# Fitting a helical minibinder to a pear ribonuclease H

How do you cover a surface that is oily in some places and charged in others? This site on a ribonuclease H protein from pear (Pyrus) mixes aromatic rings and leucines with arginines and exposed backbone. A binder has to bury the greasy parts without leaving polar groups short of partners.

The target, which may be one domain of the protein: MLKINIDGAWNERSKRGGIGVVIRNDQGVFVAGLTKTFDHIGSPLVSEALAAREGALLATQRGFQNFMLQSDSLQIVTTLNDPSINLSIIGHINEDSKALIASITRAISTYIRRQANGCAHWLARYALLSNFNCTWNGIPSDLILDPILKDVLL

The starting design, a 66-residue minibinder that meets the site with two helices: QEKELEENLKLFIEMVRIFVQMLKQKLGPNPFSPANEPIIKKEVKIFLKVYRDYIEENDDDDDDDQ

Predicted starting complex, target first:
């Protein structure tokens, strides 16, 4: 089962949001990721909802049939698991996420501790501060990460 | 205490791995070339700022008291 970690960040002054998505396989190896920024975001909860939608969308676009969407927002997780329809702006975003999740054979949404969601949190904040939008396919291989990781860490 | 340090180290390593992957996506397979130095300096500053802020937020929001 793939794990999709998502988080959103929000700048109250600029009304900009940033999101981070990290996808790992069942061995913990990084498979794909995404950063995006958004304008005219009214709250941090909207950024978190957008992160969930973009995470589900990336998984669907990659053809993943079996994943766990993980968030440190209990409110987002509770909402995604609620079958009732919400007509607010955040509700519309969350209905998109529910539809994407429902289109996948074995997709679930779960809560995780903030300390376990650090990479997604970092990506959301990095995207916001750097104004960097990127979708990438990680090749799940120690070979790609090993040489570069040694160069950066040493 | 030791578990927390180990978890933070694992997290930092994962962040570095992702950061390097993003730089390769943006700049090509050899992102740390001298021609990229201005871009690298900028992105490393942002990376480190976000990491420091994350560590400080965890210290302020530590669940010891929750």
């Amino acid at each position: 089962m793939l794990k999709i970690n998502i988080d959103g960040a929000w700048n109250e002054r600029s009304k900009r949001g940033g999101i981070g998505v990290v996808i790992r396989n069942d061995q913990g190896v990084f498979v794909a990721g995404l950063t995006k920024t958004f304008d005219h975001i009214g709250s941090p909860l909207v950024s978190e909802a957008l992160a969930a939608r973009e995470g589900a969308l990336l998984a669907t676009q990659r053809g993943f049939q079996n994943f766990m969407l993980q968030s440190d927002s209990l409110q987002i997780v509770t909402t995604l698991n609620d079958p009732s329809i919400n007509l607010s702006i955040i509700g519309h975003i969350n209905e998109d996420s529910k539809a994407l999740i429902a289109s996948i054979t074995r997709a679930i949404s779960t809560y995780i501790r903030r300390q376990a969601n650090g990479c997604a949190h970092w990506l959301a904040r990095y995207a916001l501060l750097s104004n960097f939008n990127c979708t990438w396919n990680g090749i799940p291989s120690d070979l790609i990460l090993d040489p570069i990781l040694k160069d950066v860490l040493l | 205490q030791e578990k927390e340090l180990e978890e933070n180290l694992k997290l930092f390593i994962e962040m570095v791995r992702i950061f390097v992957q993003m730089l390769k996506q943006k700049l090509g397979p050899n992102p740390f070339s001298p021609a990229n130095e201005p871009i690298i300096k900028k992105e490393v500053k942002i990376f480190l700022k976000v990491y420091r802020d994350y560590i400080e937020e965890n210290d302020d929001d530590d669940d010891d008291d929750q």

Every structure and every shift in binding here is computed, not measured. At each step a script alters the best design so far, called the parent, and the variant is compared with it.

## Step 1: Y54T/E57T

True or false: Y54T/E57T changes binding very little.

Prediction: True, and the parent stays.

The binder's Tyr54, on helix 2, rests against the target's Gly118 and His121; threonine keeps only His121. Binder position 57 just grazes the target with either side chain. This end of the helix appears to tolerate shorter residues.

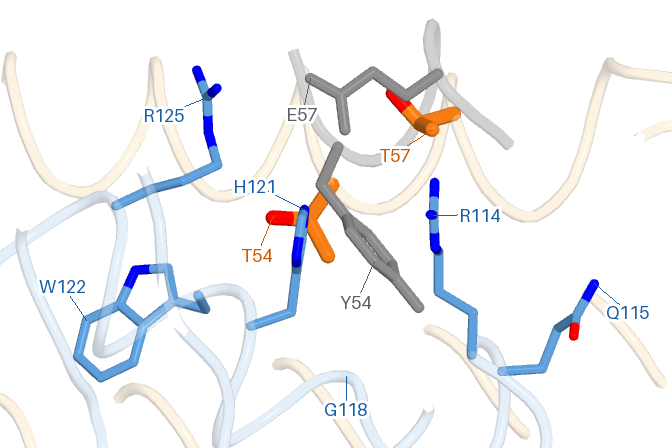
Y54T/E57T near the target's Arg114, Gly118 and His121, with old side chains gray, new ones orange and target residues blue. Each close-up shows one of several predicted models, with close polar atoms joined by dashes; the text goes by what most predictions agree on, which may be fewer bonds.

## Step 2: V16A/F19Y

Would V16A/F19Y disrupt binding?

Prediction: Yes, binding suffers, so the pair is dropped.

On the parent's helix 1, Val16 touches the target's Leu149, and Phe19 lies against the target's Trp122 and Tyr126. The variant cannot be placed reliably. Lost hydrophobic surface or a poorly accommodated hydroxyl could be responsible.

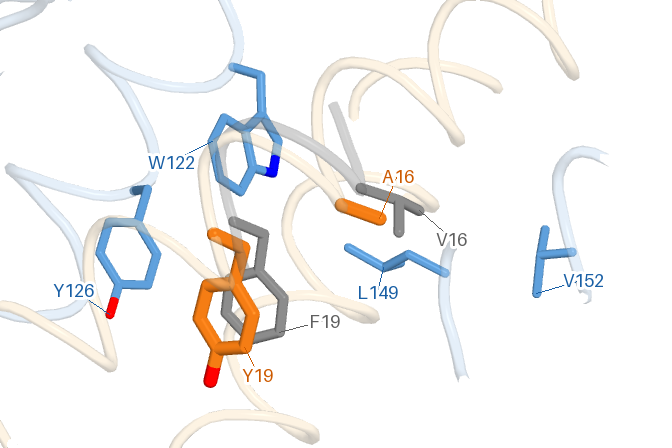
V16A/F19Y with the target's Trp122, Tyr126, Leu149 and Val152.

## Step 3: Q25M

I only have budget for variants that improve binding. Does Q25M qualify?

Prediction: It doesn't; binding is about flat, and glutamine stays.

The binder's Gln25 lies along the target strand bearing Cys134 and Trp136 and hydrogen-bonds to its backbone at Thr135. Methionine keeps the packing without the bond, suggesting that the bond is dispensable or that a greasier side chain compensates.

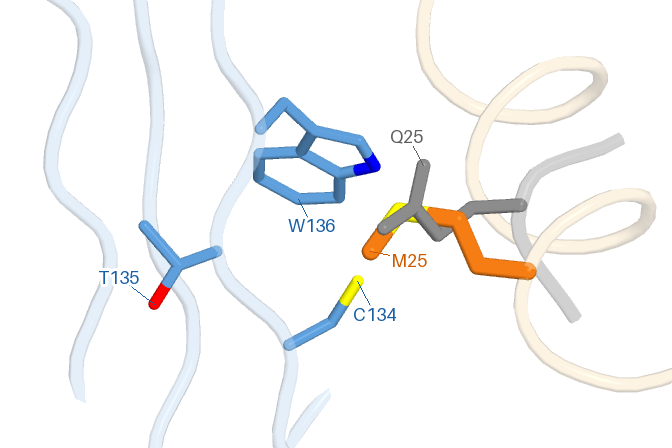
Q25M beside the target's Cys134, Thr135 and Trp136.

## Step 4: E43H/N58E

Does E43H/N58E raise, lower or preserve binding?

Prediction: It raises binding, and this variant becomes the parent.

On helix 2, His43 keeps glutamate's hydrogen bond to the target's Tyr126 and adds ring packing with the target's Phe132. Glu58 gives up asparagine's bond to the target's Arg114. Helix 1 also picks up the target's Leu143 and Leu153. Histidine looks the likelier contributor, but the changes arrive together, so neither can claim the credit.

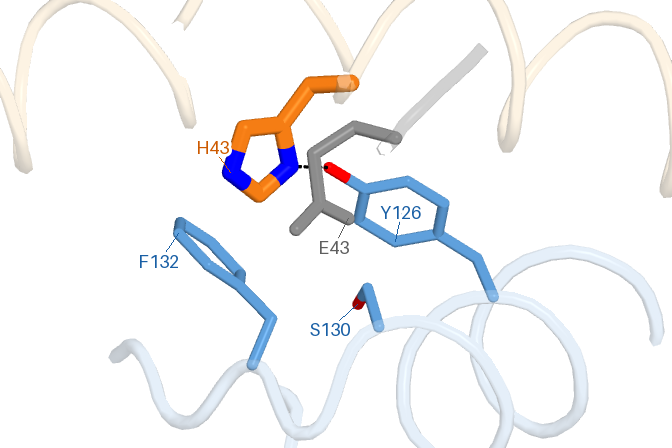
E43H with the target's Tyr126, Ser130 and Phe132.

## Step 5: M22F/F47K

True or false: M22F/F47K makes little difference to binding.

Prediction: False; binding deteriorates sharply, and the parent stands.

The binder's Met22 nestles among the target's Leu123, Tyr126, Phe132 and Trp136, while its Phe47 covers the target's Trp122 and Leu153. No dependable arrangement emerges for the variant. A rigid ring may crowd the first site, and a charge may be unwelcome at the second.

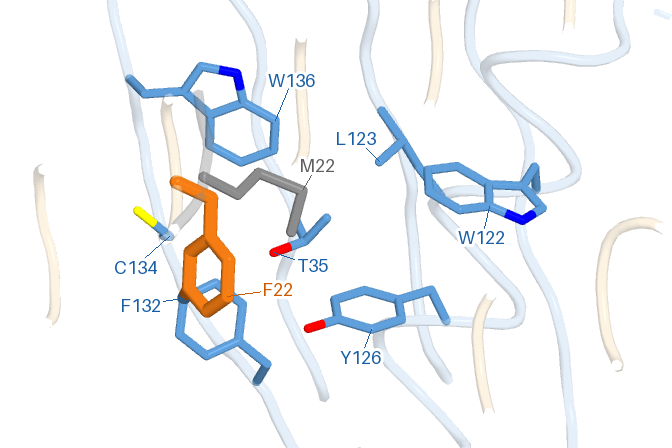
M22F among the target's Trp122, Leu123, Tyr126, Phe132 and Trp136.

## Step 6: I18N/V50P

Would I18N/V50P disrupt binding?

Prediction: Yes, binding weakens, and neither change is kept.

The binder's Ile18 sits in a hydrophobic cluster including the target's Phe30, Trp122 and Trp136. Asparagine leaves both tryptophans and bonds to the target backbone at Ile139. Pro50 still meets the target's Trp122 and Arg125, but proline tends to distort helices. The binder shifts, and its Glu14 loses a salt bridge to the target's Arg24. New polar contacts elsewhere apparently cannot compensate.

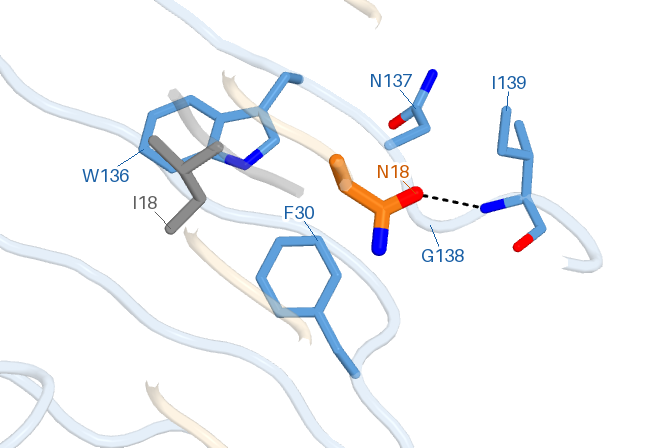
I18N near the target's Phe30, Trp136 and Ile139, with the old binder laid onto the new pose.

## Step 7: H43F

If only better binders are worth making, does H43F qualify?

Prediction: It doesn't; binding goes down, so histidine remains.

Phenylalanine still contacts the target's Phe132 but cannot hydrogen-bond to the target's Tyr126. The binder also loses some contact with the target's Leu143 and Leu153. Because this change comes alone, it suggests that position 43 needs a polar group.

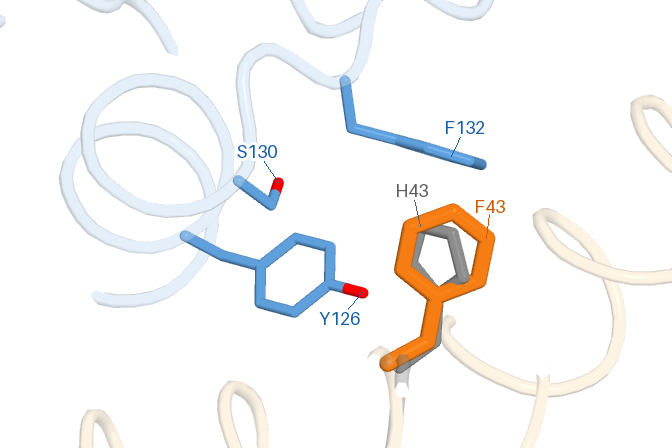
H43F beside the target's Tyr126, Ser130 and Phe132.

## Step 8: R17Q

Does R17Q raise, lower or preserve binding?

Prediction: It roughly preserves binding, leaving the parent in place.

The binder's Arg17 reaches from helix 1 to Pro140 and Leu143 in a target loop. Glutamine holds only the proline, and a few hydrophobic contacts fade elsewhere. The positive charge seems optional.

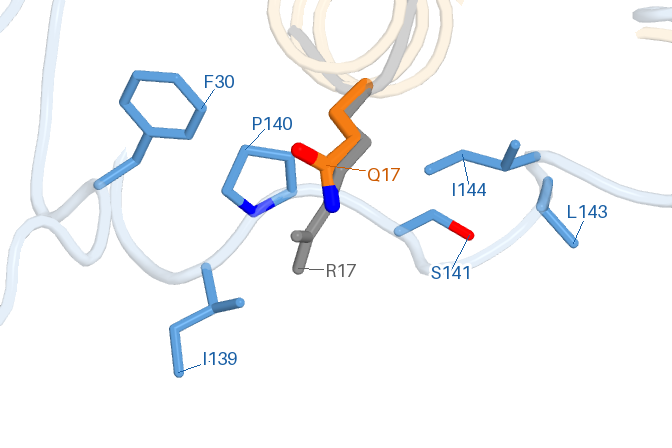
R17Q by the target's Pro140, Ser141 and Leu143.

## Step 9: F47A

True or false: F47A leaves binding nearly unchanged.

Prediction: False; binding improves, giving a new parent.

The binder's Phe47 lies against the target's Trp122 and Leu153. Alanine gives up the leucine but touches both Trp122 and Tyr126, and its backbone now hydrogen-bonds to Trp122. The binder's Met22 reaches that tryptophan too, although its Ile18 loses touch with it. Removing the ring plausibly lets helix 2 settle closer to the target.

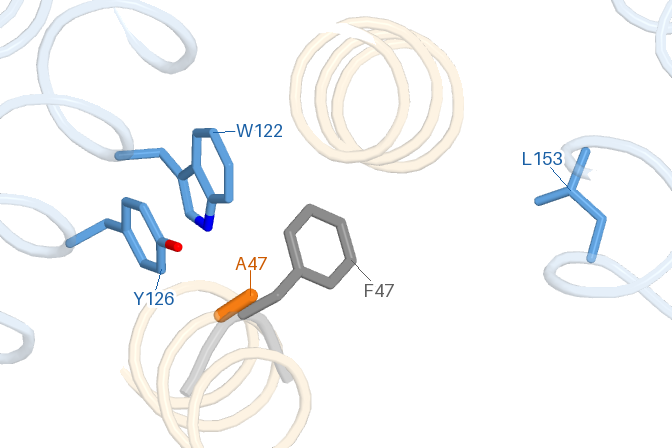
F47A with the target's Trp122, Tyr126 and Leu153.

## Step 10: Y51D

Would Y51D disrupt binding?

Prediction: Yes, severely, and the change is discarded.

The binder's Tyr51 only brushes the target's Trp122, yet the aspartate variant has no trustworthy placement. The contacts don't explain so large a loss. The ring may support the binder's own fold, or a charge may be costly this near the interface.

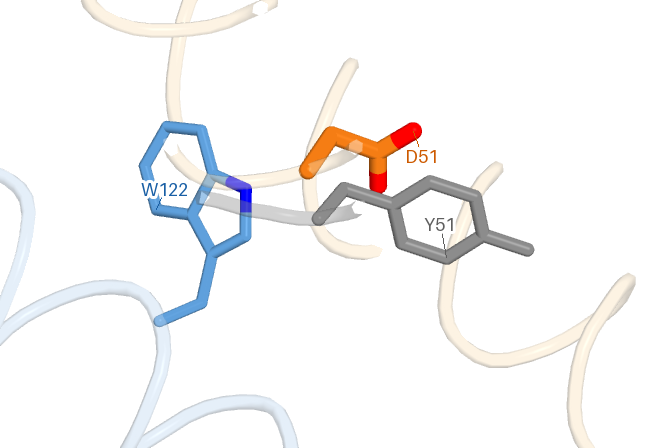
Y51D near the target's Trp122.

## Step 11: H43F/V50F

My budget covers only improvements. Does H43F/V50F make the cut?

Prediction: It doesn't; binding falls steeply, and the parent stays.

The variant finds no convincing fit. Phe43 cannot make histidine's bond to the target's Tyr126, and it was unfavorable alone in an earlier parent. Phe50 puts a bulky ring where valine meets the target's Trp122 and Arg125, which may deepen the damage.

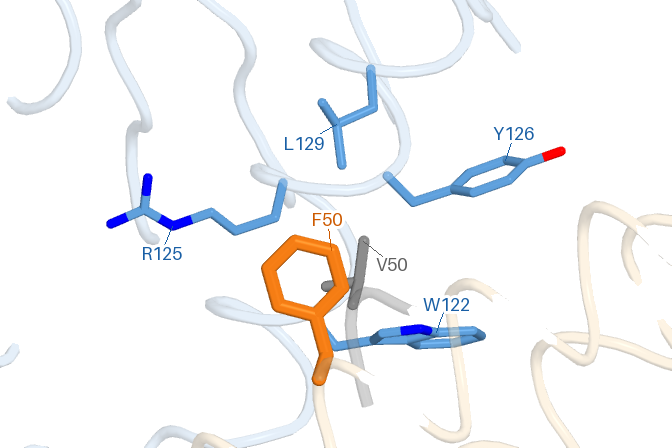
V50F with the target's Trp122, Arg125, Tyr126 and Leu129.

## Step 12: I18A/K26P

Does I18A/K26P raise, lower or preserve binding?

Prediction: It lowers binding greatly and is set aside.

In the parent, Ile18 contacts the target's Phe30 and Trp136, while Lys26 lies along the target's Phe132 and Cys134 and bonds to its backbone at Asn133. The variant's position is uncertain. Alanine could leave a cavity, and proline could disturb the end of helix 1.

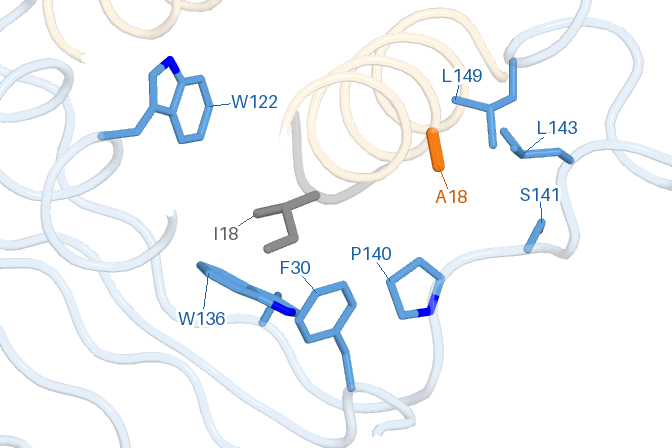
I18A near the target's Phe30, Trp122 and Trp136, with the variant laid onto the earlier design's pose.

## Step 13: R17D/F19I

True or false: R17D/F19I hardly affects binding.

Prediction: False; binding deteriorates, so the parent is retained.

In this parent, Arg17 hydrogen-bonds to the target backbone at Pro140 and Ser141. Aspartate loses those bonds and touches the target's Phe30 instead. Ile19 keeps the target's Trp122 but loses Tyr126. Since glutamine was tolerated at 17, the cost may come from adding a negative charge, removing the ring at 19, or both.

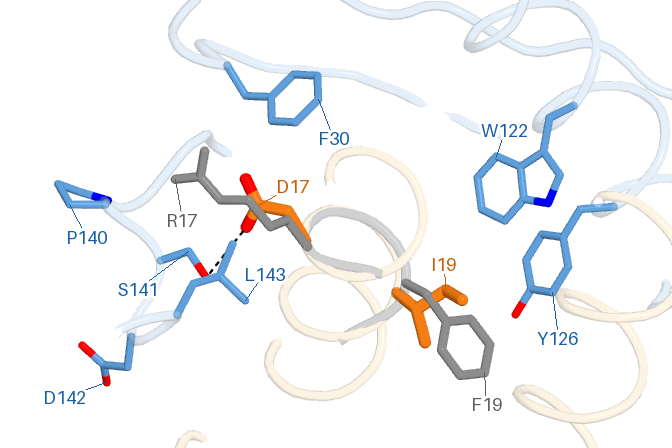
R17D/F19I with the target's Phe30, Trp122, Tyr126, Pro140 and Ser141.

## Step 14: M22Y

Would M22Y disrupt binding?

Prediction: Yes, badly; methionine stays.

The binder's Met22 fills a pocket lined by the target's Trp122, Leu123, Tyr126, Phe132, Cys134 and Trp136. Tyrosine retains only Phe132 and Trp136. The binder moves, and its Lys26 loses the target's Phe132 and Asn133. The pocket seems to need a flexible chain rather than a ring, consistent with the M22F/F47K result.

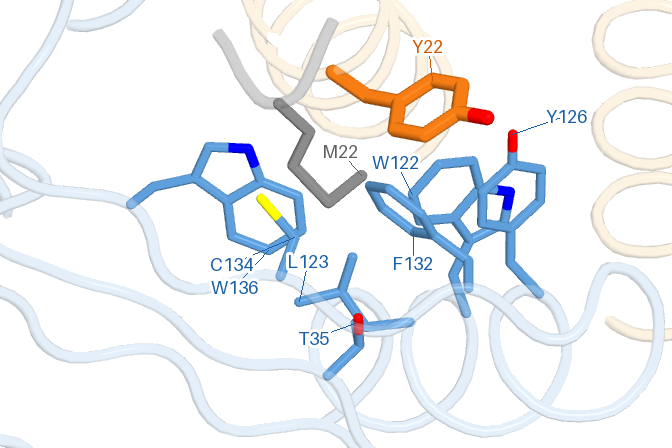
M22Y among the target's Trp122, Leu123, Tyr126, Phe132, Cys134 and Trp136.

## Step 15: N30D/V50L

I can only afford variants that bind better. Is N30D/V50L one?

Prediction: No; binding drops a long way, and both changes are rejected.

Binder loop position 30 skims the target's Ile148 before and after. Leu50 gains the target's Tyr126 and Leu129 but loses Trp122, as does the binder's Met22. A longer side chain may pry the binder off that tryptophan, though the new charge at 30 cannot be ruled out.

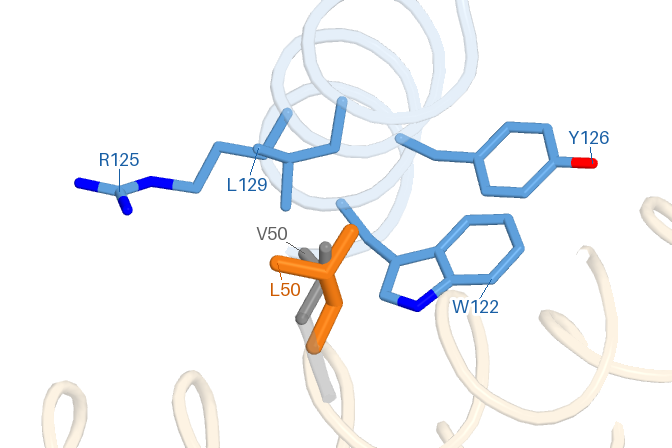
V50L with the target's Trp122, Arg125, Tyr126 and Leu129.

## Step 16: D65A

Does D65A raise, lower or preserve binding?

Prediction: It essentially preserves binding, and the parent carries on.

Position 65 lies in the binder's acidic tail, where neither side chain makes lasting contact with the target. The distant bond from the binder's Gln25 to the target's Thr135 disappears, again at no evident cost.

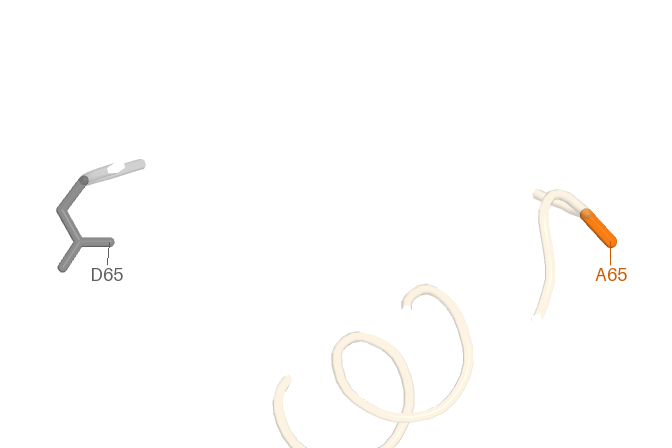
D65A, with the old binder laid onto the new pose and no target residue close enough to draw.

## Step 17: L23M

True or false: L23M changes binding very little.

Prediction: False; binding improves, and this becomes the parent.

The binder's Leu23, on helix 1, has no consistent target partner. Methionine, longer and unbranched, reaches the target's Phe132. The target's Trp122 meanwhile gains the binder's Ile18 and loses its Phe19, and the Gln25 bond lapses. Better coverage of Phe132 is a plausible source of the gain.

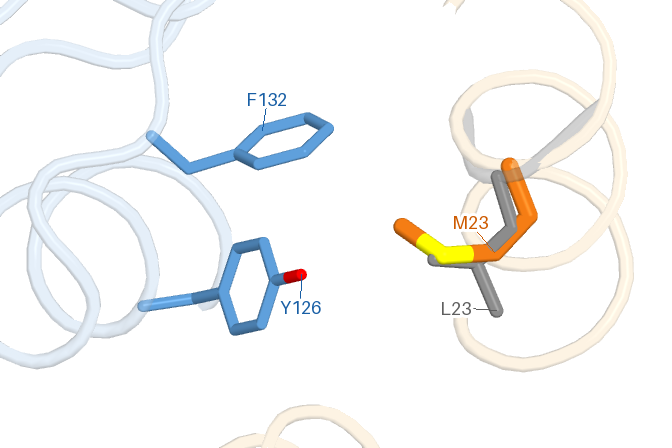
L23M beside the target's Tyr126 and Phe132.

## Step 18: H43T

Would H43T disrupt binding?

Prediction: No, binding looks undisturbed; without a gain, histidine stays.

Threonine gives up histidine's packing against the target's Tyr126 and Phe132 but keeps the hydrogen bond to Tyr126, while helix 1 gains some contacts. Set beside H43F, this suggests the bond matters more than the ring.

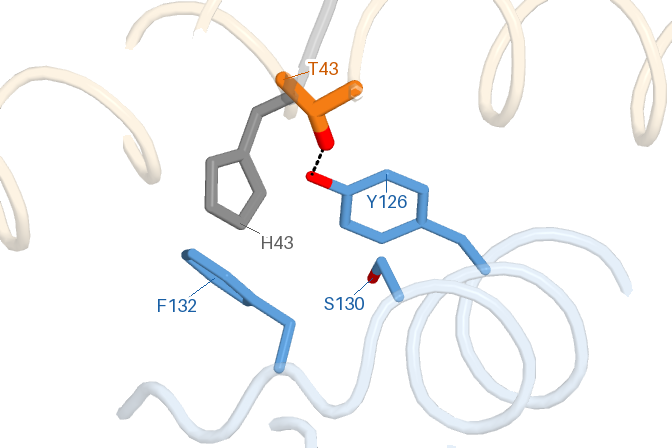
H43T with the target's Tyr126, Ser130 and Phe132.

## Step 19: L11W

With budget only for improvements, should I pick L11W?

Prediction: No; binding goes down heavily, and leucine is kept.

The binder's Leu11 sits against Gly118 and Cys119 on a target helix. Tryptophan keeps these and adds the target's Trp122, so the contacts alone don't explain the loss. Its bulk may strain a close fit.

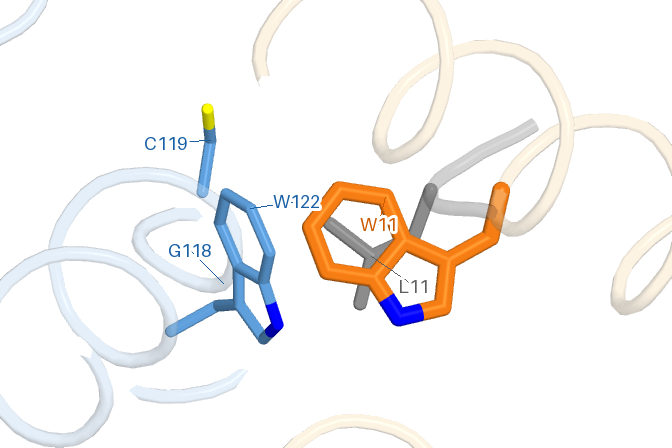
L11W against the target's Gly118, Cys119 and Trp122.

## The resulting design

The best design carries E43H/N58E, F47A and L23M. It is predicted to bind far better than the starting design, and its interface is modelled with confidence.

Its sequence: QEKELEENLKLFIEMVRIFVQMMKQKLGPNPFSPANEPIIKKHVKIALKVYRDYIEEEDDDDDDDQ

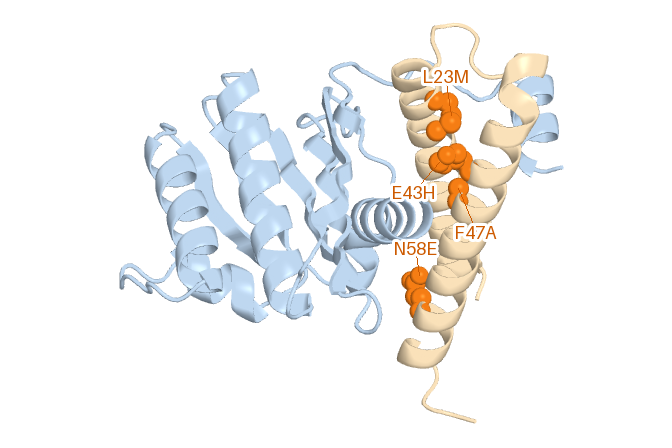
The final complex, with the target pale blue, the binder pale orange and side chains that differ from the start as orange spheres.

## What this target wants

The predictions favor close, carefully sized hydrophobic packing around the target's Trp122, Tyr126, Phe132 and Trp136. On binder helix 1, that means flexible methionines at 22 and 23 and leucine at 11. Ile18 and Phe19 also look worth keeping, though they were only changed in pairs.

On helix 2, the models favor alanine at 47, which allows a backbone bond to the target's Trp122, and a hydrogen-bonding side chain at 43, such as histidine or threonine, for the target's Tyr126. Tyr51 is best left alone, as is Val50, whose replacements all fared worse, although always alongside another change.

Around this core, the binder's Glu14 pairs with the target's Arg24, and its Glu57 and Asp61 with the target's Arg114. Binder positions 25, 54, 57 and 65 accept the substitutions tried, and 17 accepts glutamine.

The predictions argue against bulky rings at 11 and 22, a purely nonpolar ring at 43 and aspartate at 51. Less certainly, they discourage prolines in the helices and polar or charged residues at 18 and 47.